Editing an antibody Fv against an acyl carrier protein

The target was an acyl carrier protein from Amycolatopsis.

Target sequence: MSDDKTEVQGLQGVHVVPTQTEVEDVILELLTQETGSDPETLREELLAEGAEMPYSSLVLVQFVVGLEKRYGVRVPDTMVAARALRSVSTFAELIVSLATGDTTA

Starting Fv, with heavy (H:) and light (L:) chains each numbered sequentially: VH: EVQLEESGGGLVTPGGSLRLSCAASGYTSAFAIISWVRQTPEKRLEWVAFINSFEGTISYPDTVKGRFTISRDDAKNTLYLQMSSLQSEDTAMYYCTREDLPYDFYWGRGTTLTVSS VL: QAVVTQESALTTSPGETVTLTCRSSTGLGGLNNIVNWVQEKPDHLFTGLIGATSYRYAGVPVRFSGSLIGGKAALTITGAQTEDEAIYFCALLTEDSLVFGGGTKLTVL

Every structure and binding outcome here came from computation, and none was checked by experiment.

The first candidate combined H:E55T, L:N33Y and L:L93M. Once these edits were made, the binder was predicted to grip the target far more loosely than the starting design did. H:E55 had hydrogen-bonded to the backbone of target S57, L:L93 had rested against target L58, and L:N33 had grazed target Q62. The candidate had no reliable pose, so the damage could not be traced to one edit.

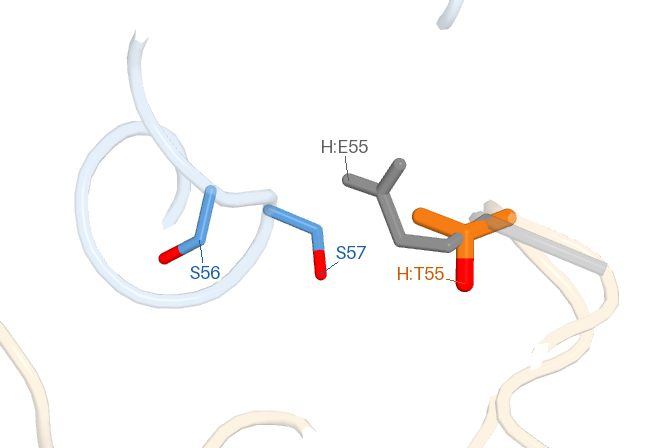
H:E55T overlaid on the earlier pose near target S56 and S57, with the old side chain gray, the new one orange and target residues blue. These views use one predicted model apiece and draw its polar contacts as dashes; the text counts only contacts that most of the models share.

H:S29R and L:L31F, when placed in the starting design, seemed inconsequential for predicted binding. The arginine in CDR-H1 added a salt bridge to target D77. The phenylalanine in CDR-L1 kept the leucine's contacts with target E34 and V59 and also reached L30, Q62 and F63. These extra contacts brought no clear benefit, and neither edit was kept.

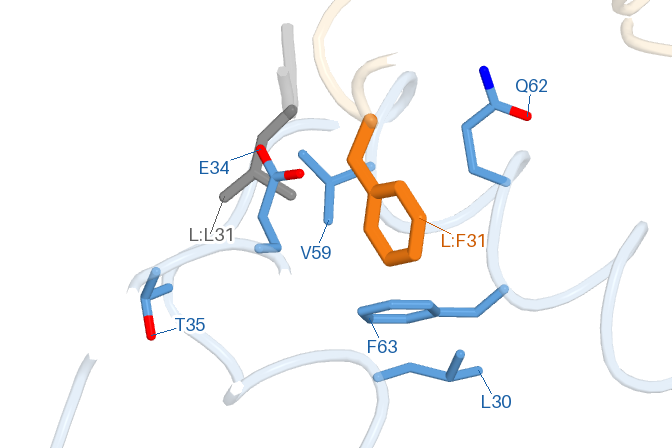
L:L31F among target L30, E34, V59, Q62 and F63.

When H:E55Q and L:L93F were engineered in, the target was predicted to find the binder a far looser partner. Glutamine removed the negative charge beside target S57, while phenylalanine brought a rigid ring where leucine had met target L58. Either might have spoiled the fit, but no trustworthy pose emerged.

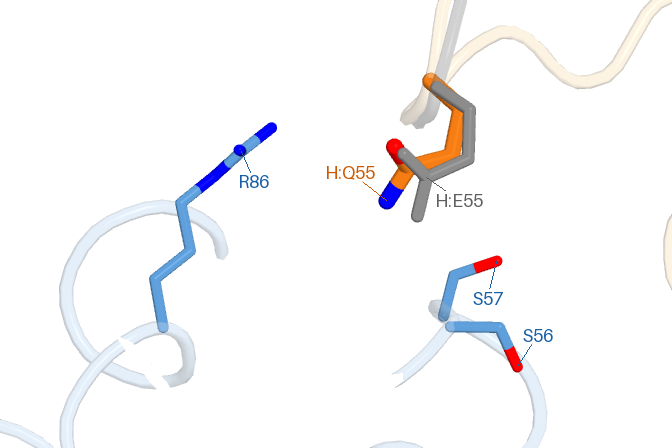
H:E55Q laid onto the earlier pose beside target S56, S57 and R86.

With H:S29T, H:L101A and L:E95Q, the modelled complex seemed far more loosely bound. The original residues had touched target D77, V61 and S56, respectively. The new contacts were uncertain, though trimming leucine to alanine plausibly cost CDR-H3 some of its hydrophobic hold on target V61.

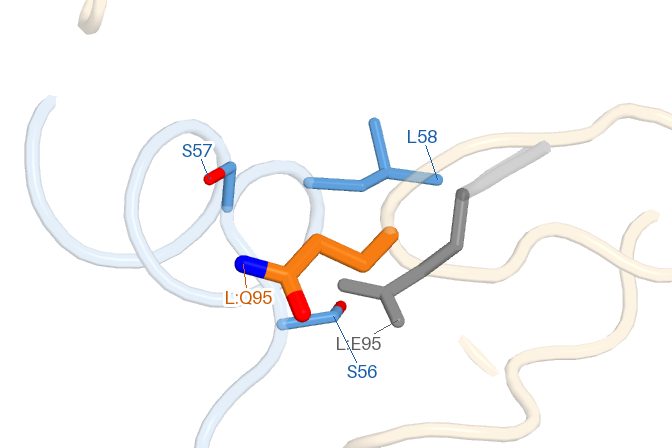
L:E95Q beside target S56, S57 and L58.

Prediction placed H:L101R with H:P102Y far below the best design so far. These CDR-H3 neighbors had together covered target V61 and V65, a hydrophobic stretch of helix. A charged arginine and a bulky tyrosine probably suited that surface poorly, although their placement could not be established.

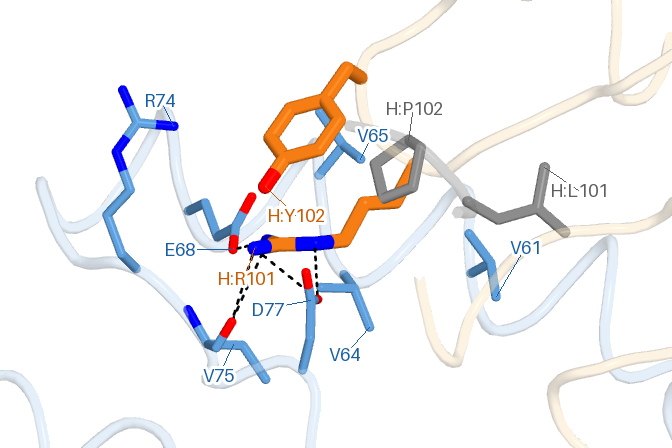
H:L101R and H:P102Y near target V61, V64, V65 and E68.

Once L:G30S, L:L31V and L:Y55W were made, the binder was expected to grip more loosely than the best design so far. L:G30 had brushed target Q62, L:L31 had lain against target E34 and V59, and L:Y55 had met target V65. Valine may have been too short or tryptophan too large, but there was no dependable pose to check.

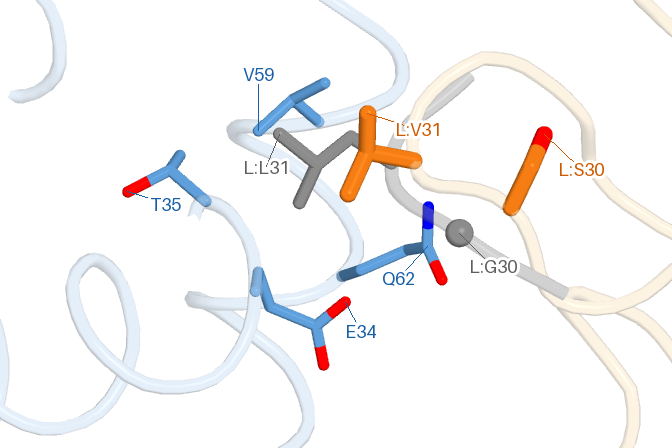
L:L31V and L:G30S overlaid on the earlier pose near target E34, V59 and Q62.

H:F54V and L:N32H together seemed strongly unfavorable to predicted binding. The H:F54 ring in CDR-H2 had nestled among target S57, L60, A82 and R86, whereas L:N32 had only skimmed the surface. The new arrangement was unresolved, but a small valine was unlikely to fill the space the ring had occupied.

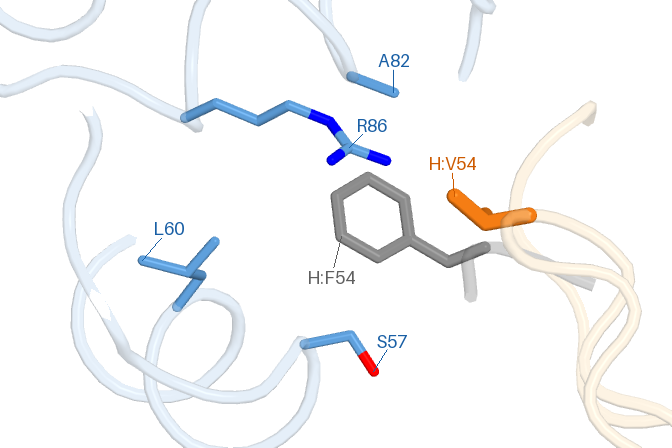
H:F54V laid onto the earlier pose among target S57, L60, A82 and R86.

Engineering in H:A30M and H:P102I made the binder a far looser partner in the prediction. H:A30 had shared a backbone-to-backbone hydrogen bond with target D77 and touched M79, a close approach that may have left little room for methionine. Isoleucine also removed the proline's constraint on the loop over target V61 and V65. No convincing pose separated these explanations.

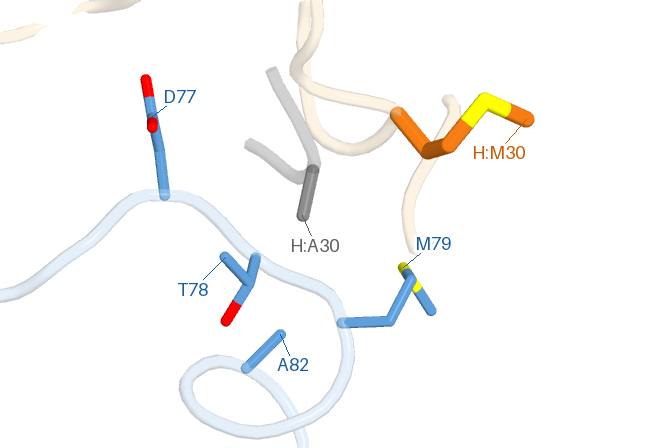
H:A30M overlaid on the earlier pose near target D77, T78, M79 and A82.

With H:Y103S and L:Y55L, the computed complex seemed much more loosely bound. H:Y103 had hydrogen-bonded to target E68 and the V75 backbone while leaning on R74, and L:Y55 had contacted target V65. Serine was probably too short to span the first site, though the candidate's own contacts remained unclear.

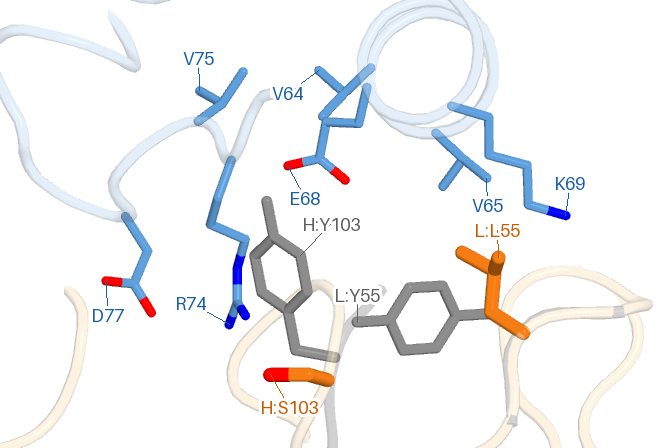
H:Y103S and L:Y55L laid onto the earlier pose near target V65, E68, R74 and V75.

The calculation put H:F31Y with H:P102A far below the best design so far. H:F31 had sat against target L85, and H:P102 against target V61 and V65. Like the earlier candidates that replaced this proline, this one lacked a reliable pose, hinting that the ring helped shape CDR-H3.

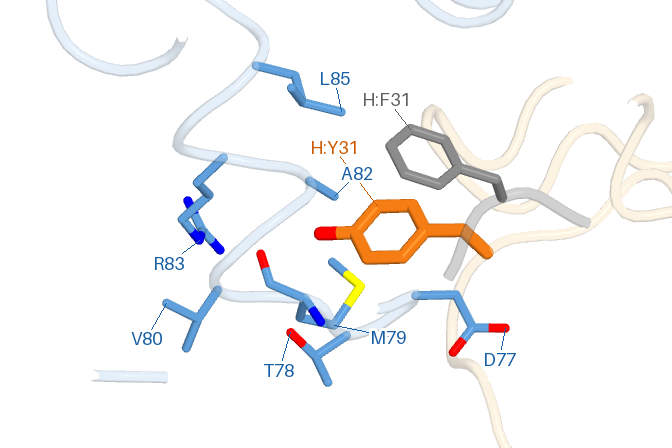
H:F31Y overlaid on the earlier pose near target D77, A82 and L85.

Once H:F31Y and H:Y103R were made, the binder was predicted to grip about as tightly as the best design so far. H:Y31 kept target L85 and added D77 and A82. H:R103 exchanged the tyrosine's hydrogen bonds for salt bridges to target E68 and D77, but sat near the positive R74, which may have offset the gain. Elsewhere, H:F54 lost contact with target R86. The pair was not kept, but tolerance of H:F31Y here cast suspicion on H:P102A in the previous candidate.

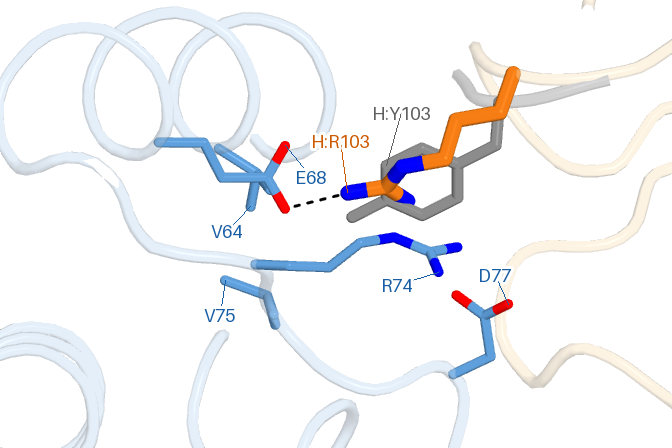
H:Y103R among target E68, R74, V75 and D77.

H:E55Y and H:Y103D, placed in the best design so far, seemed highly unfavorable to modelled binding. The first removed the acid beside target S57. The second replaced a hydrogen-bond partner of target E68 with a short, negative side chain that E68 would likely repel. That remained an inference, since the binder could not be placed with confidence.

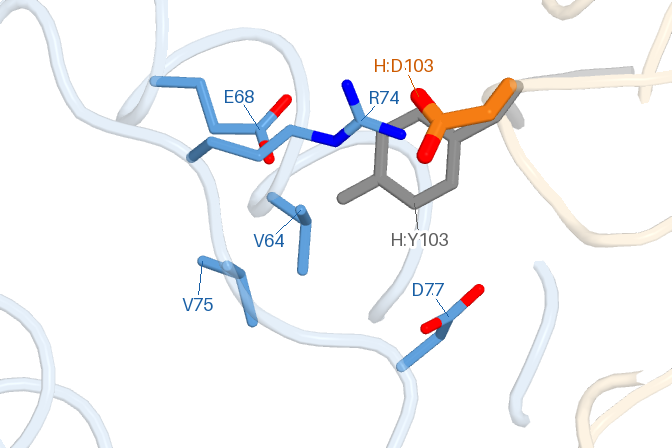
H:Y103D laid onto the earlier pose near target E68, R74 and D77.

When H:Y103R and L:Y57F were engineered in, the target was predicted to find the binder a tighter partner. This time H:R103 formed a salt bridge with target E68 while preserving the hydrogen bond to the V75 backbone, despite the nearby charge of R74. Arginine's long reach and charged, hydrogen-donating tip plausibly served both partners. L:L31 also gained contact with target F63. L:57 had no lasting target contact before or after, though an indirect contribution was possible. This candidate became the best design so far.

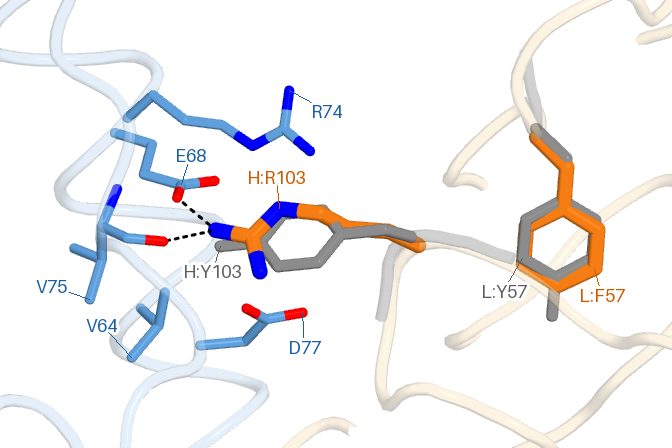
H:Y103R and L:Y57F, shown with target E68, R74, V75 and D77.

With H:E55D and L:N33H added, the modelled complex seemed more tightly bound, and both edits were carried forward. The shorter H:D55 gave up the hydrogen bond to target S57 and only grazed R86, while L:H33 kept the backbone hydrogen bond that L:N33 by then made to target Q62. These contacts did not explain the gain. Aspartate was, however, the only replacement at H:55 that retained the negative charge, which may have mattered near target R86.

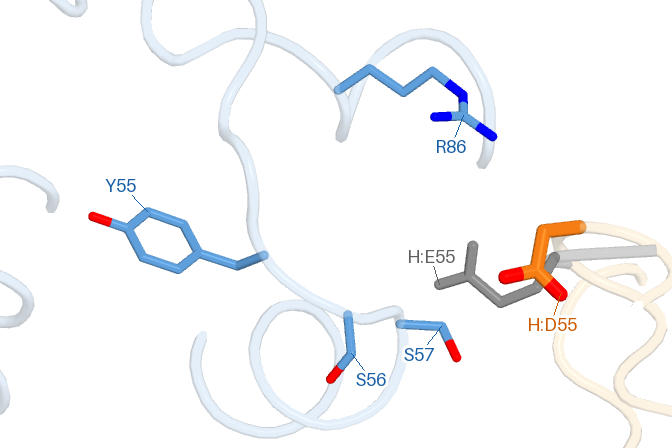
H:E55D near target S56, S57 and R86.

Prediction ranked the reversion H:R103Y, paired with L:G29V, far below the best design so far. Tyrosine traded the salt bridge with target E68 back for a hydrogen bond. H:F31 also lost target D77, and H:F54 lost target L60. This fitted a preference for arginine at H:103, but valine at L:29, although it made no stable target contact, could also have strained CDR-L1.

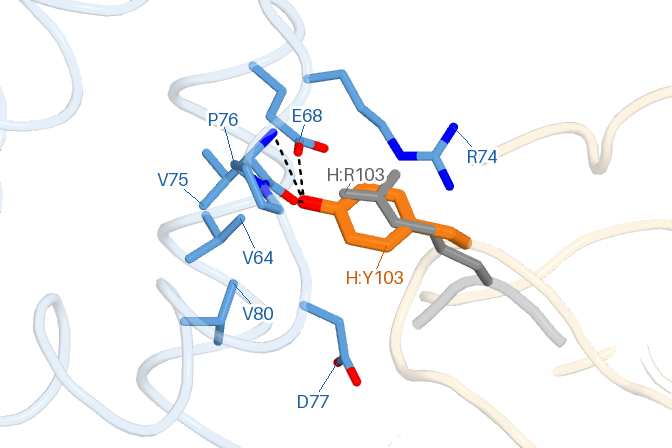
H:R103Y among target E68, R74, V75 and D77.

Once H:D104S, L:N32G and L:S54D were made, the binder was expected to grip about as tightly as the best design so far. L:D54 gained a salt bridge with target K69, and the backbones of L:G32 and L:G30 hydrogen-bonded to target Q62, which L:L31 stopped touching. H:104 still had no persistent contact. Exposed polar bonds often add little because water competes for the same groups, which may have applied here. The edits were set aside.

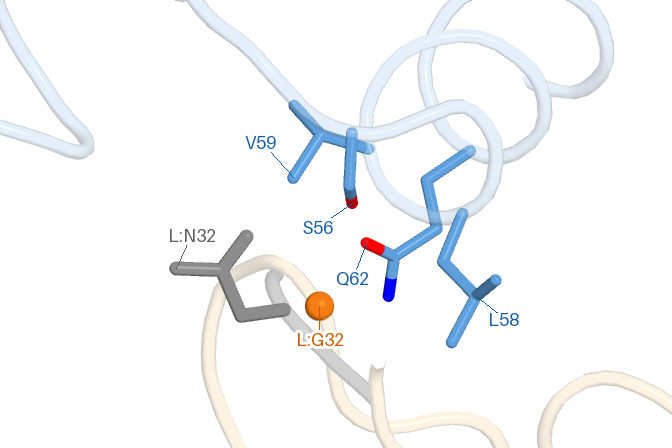
L:N32G beside target S56, L58, V59 and Q62.

H:Y27E and H:R103V, introduced together, seemed very unfavorable to computed binding. H:Y27 had leaned on target D77 and hydrogen-bonded to its backbone, while H:R103 had engaged target E68, R74 and V75. Neither replacement held a steady contact. Glutamate was probably unwelcome beside the acidic D77, and valine lacked both the reach and the charge of arginine.

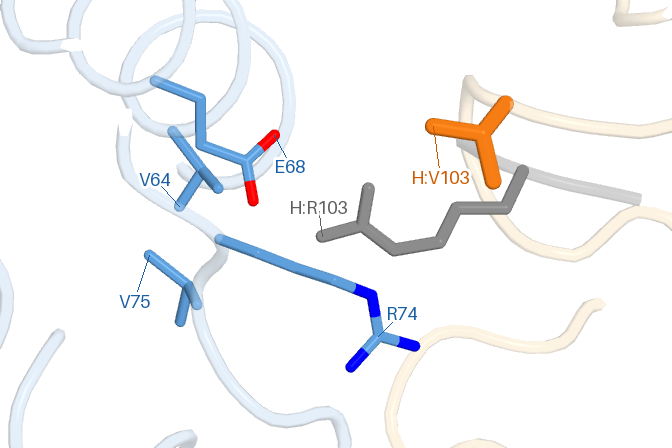
H:R103V near target V64, E68, R74 and V75.

When H:S29H, H:F54Y and L:G29H were built in, the binder was predicted to be a tighter partner, and the edits were kept. H:H29 added a hydrogen bond to target D77, which serine had only touched. H:Y54 preserved the ring's fit against target S57, L60 and A82 and hydrogen-bonded to R86. L:H29, like the glycine, made no lasting contact, though nearby L:N32 gained a hydrogen bond to target S56 as L:E95 lost one. Adding polar bonds while retaining packing plausibly helped, but no edit was tested alone.

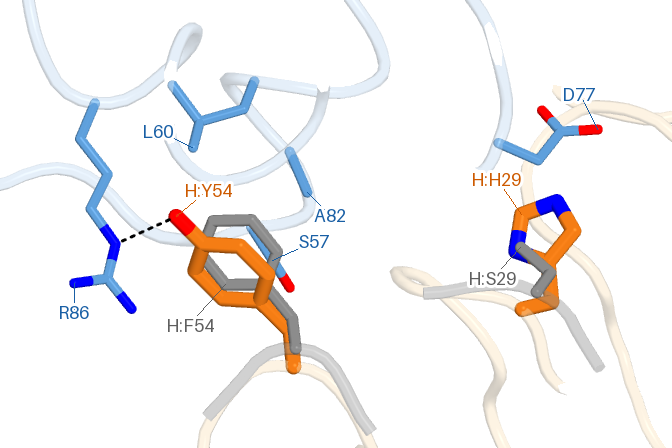
H:F54Y and H:S29H with target S57, L60, D77, A82 and R86.

That candidate was the best overall, with predicted binding far better than the start. It carried H:S29H, H:F54Y, H:E55D, H:Y103R, L:G29H, L:N33H and L:Y57F.

Final sequence: VH: EVQLEESGGGLVTPGGSLRLSCAASGYTHAFAIISWVRQTPEKRLEWVAFINSYDGTISYPDTVKGRFTISRDDAKNTLYLQMSSLQSEDTAMYYCTREDLPRDFYWGRGTTLTVSS VL: QAVVTQESALTTSPGETVTLTCRSSTGLHGLNHIVNWVQEKPDHLFTGLIGATSYRFAGVPVRFSGSLIGGKAALTITGAQTEDEAIYFCALLTEDSLVFGGGTKLTVL

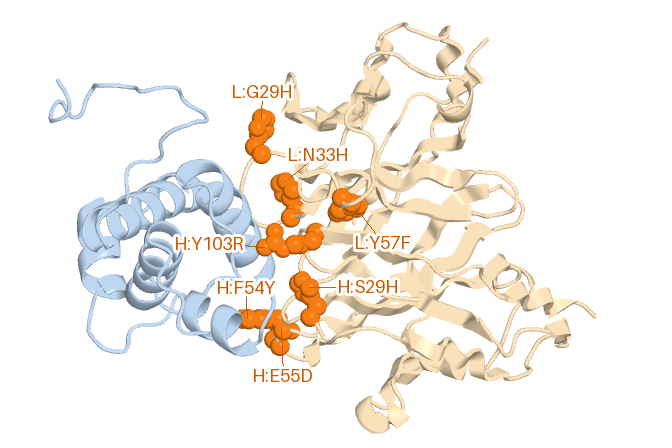
The whole final complex, with the target pale blue, the binder pale orange and side chains that differ from the start as orange spheres.

Against this target, the predictions favored a hydrophobic center bordered by polar contacts. H:L101 and H:P102 covered target V61 and V65, L:I34 and L:L93 met target L58, and leucine or phenylalanine at L:31 lay against target V59 and F63. Aromatic rings at H:31 and H:54 suited the surface around target L60, A82 and L85. At the edges, the favored choices were arginine at H:103 for target E68, D77 and the V75 backbone, histidine at H:29 and a small alanine at H:30 for target D77, and tyrosine at H:54 with an acid at H:55 near target R86. H:N52, L:N32 and the L:H33 backbone supplied hydrogen bonds to target S57, S56 and Q62, respectively.

The predictions disfavored candidates that replaced H:L101 or H:P102, put a short side chain at H:103, removed the ring at H:54 or neutralized H:55. Because edits always came in groups, these preferences were inferred from patterns across candidates, and extra contacts alone did not guarantee tighter predicted binding.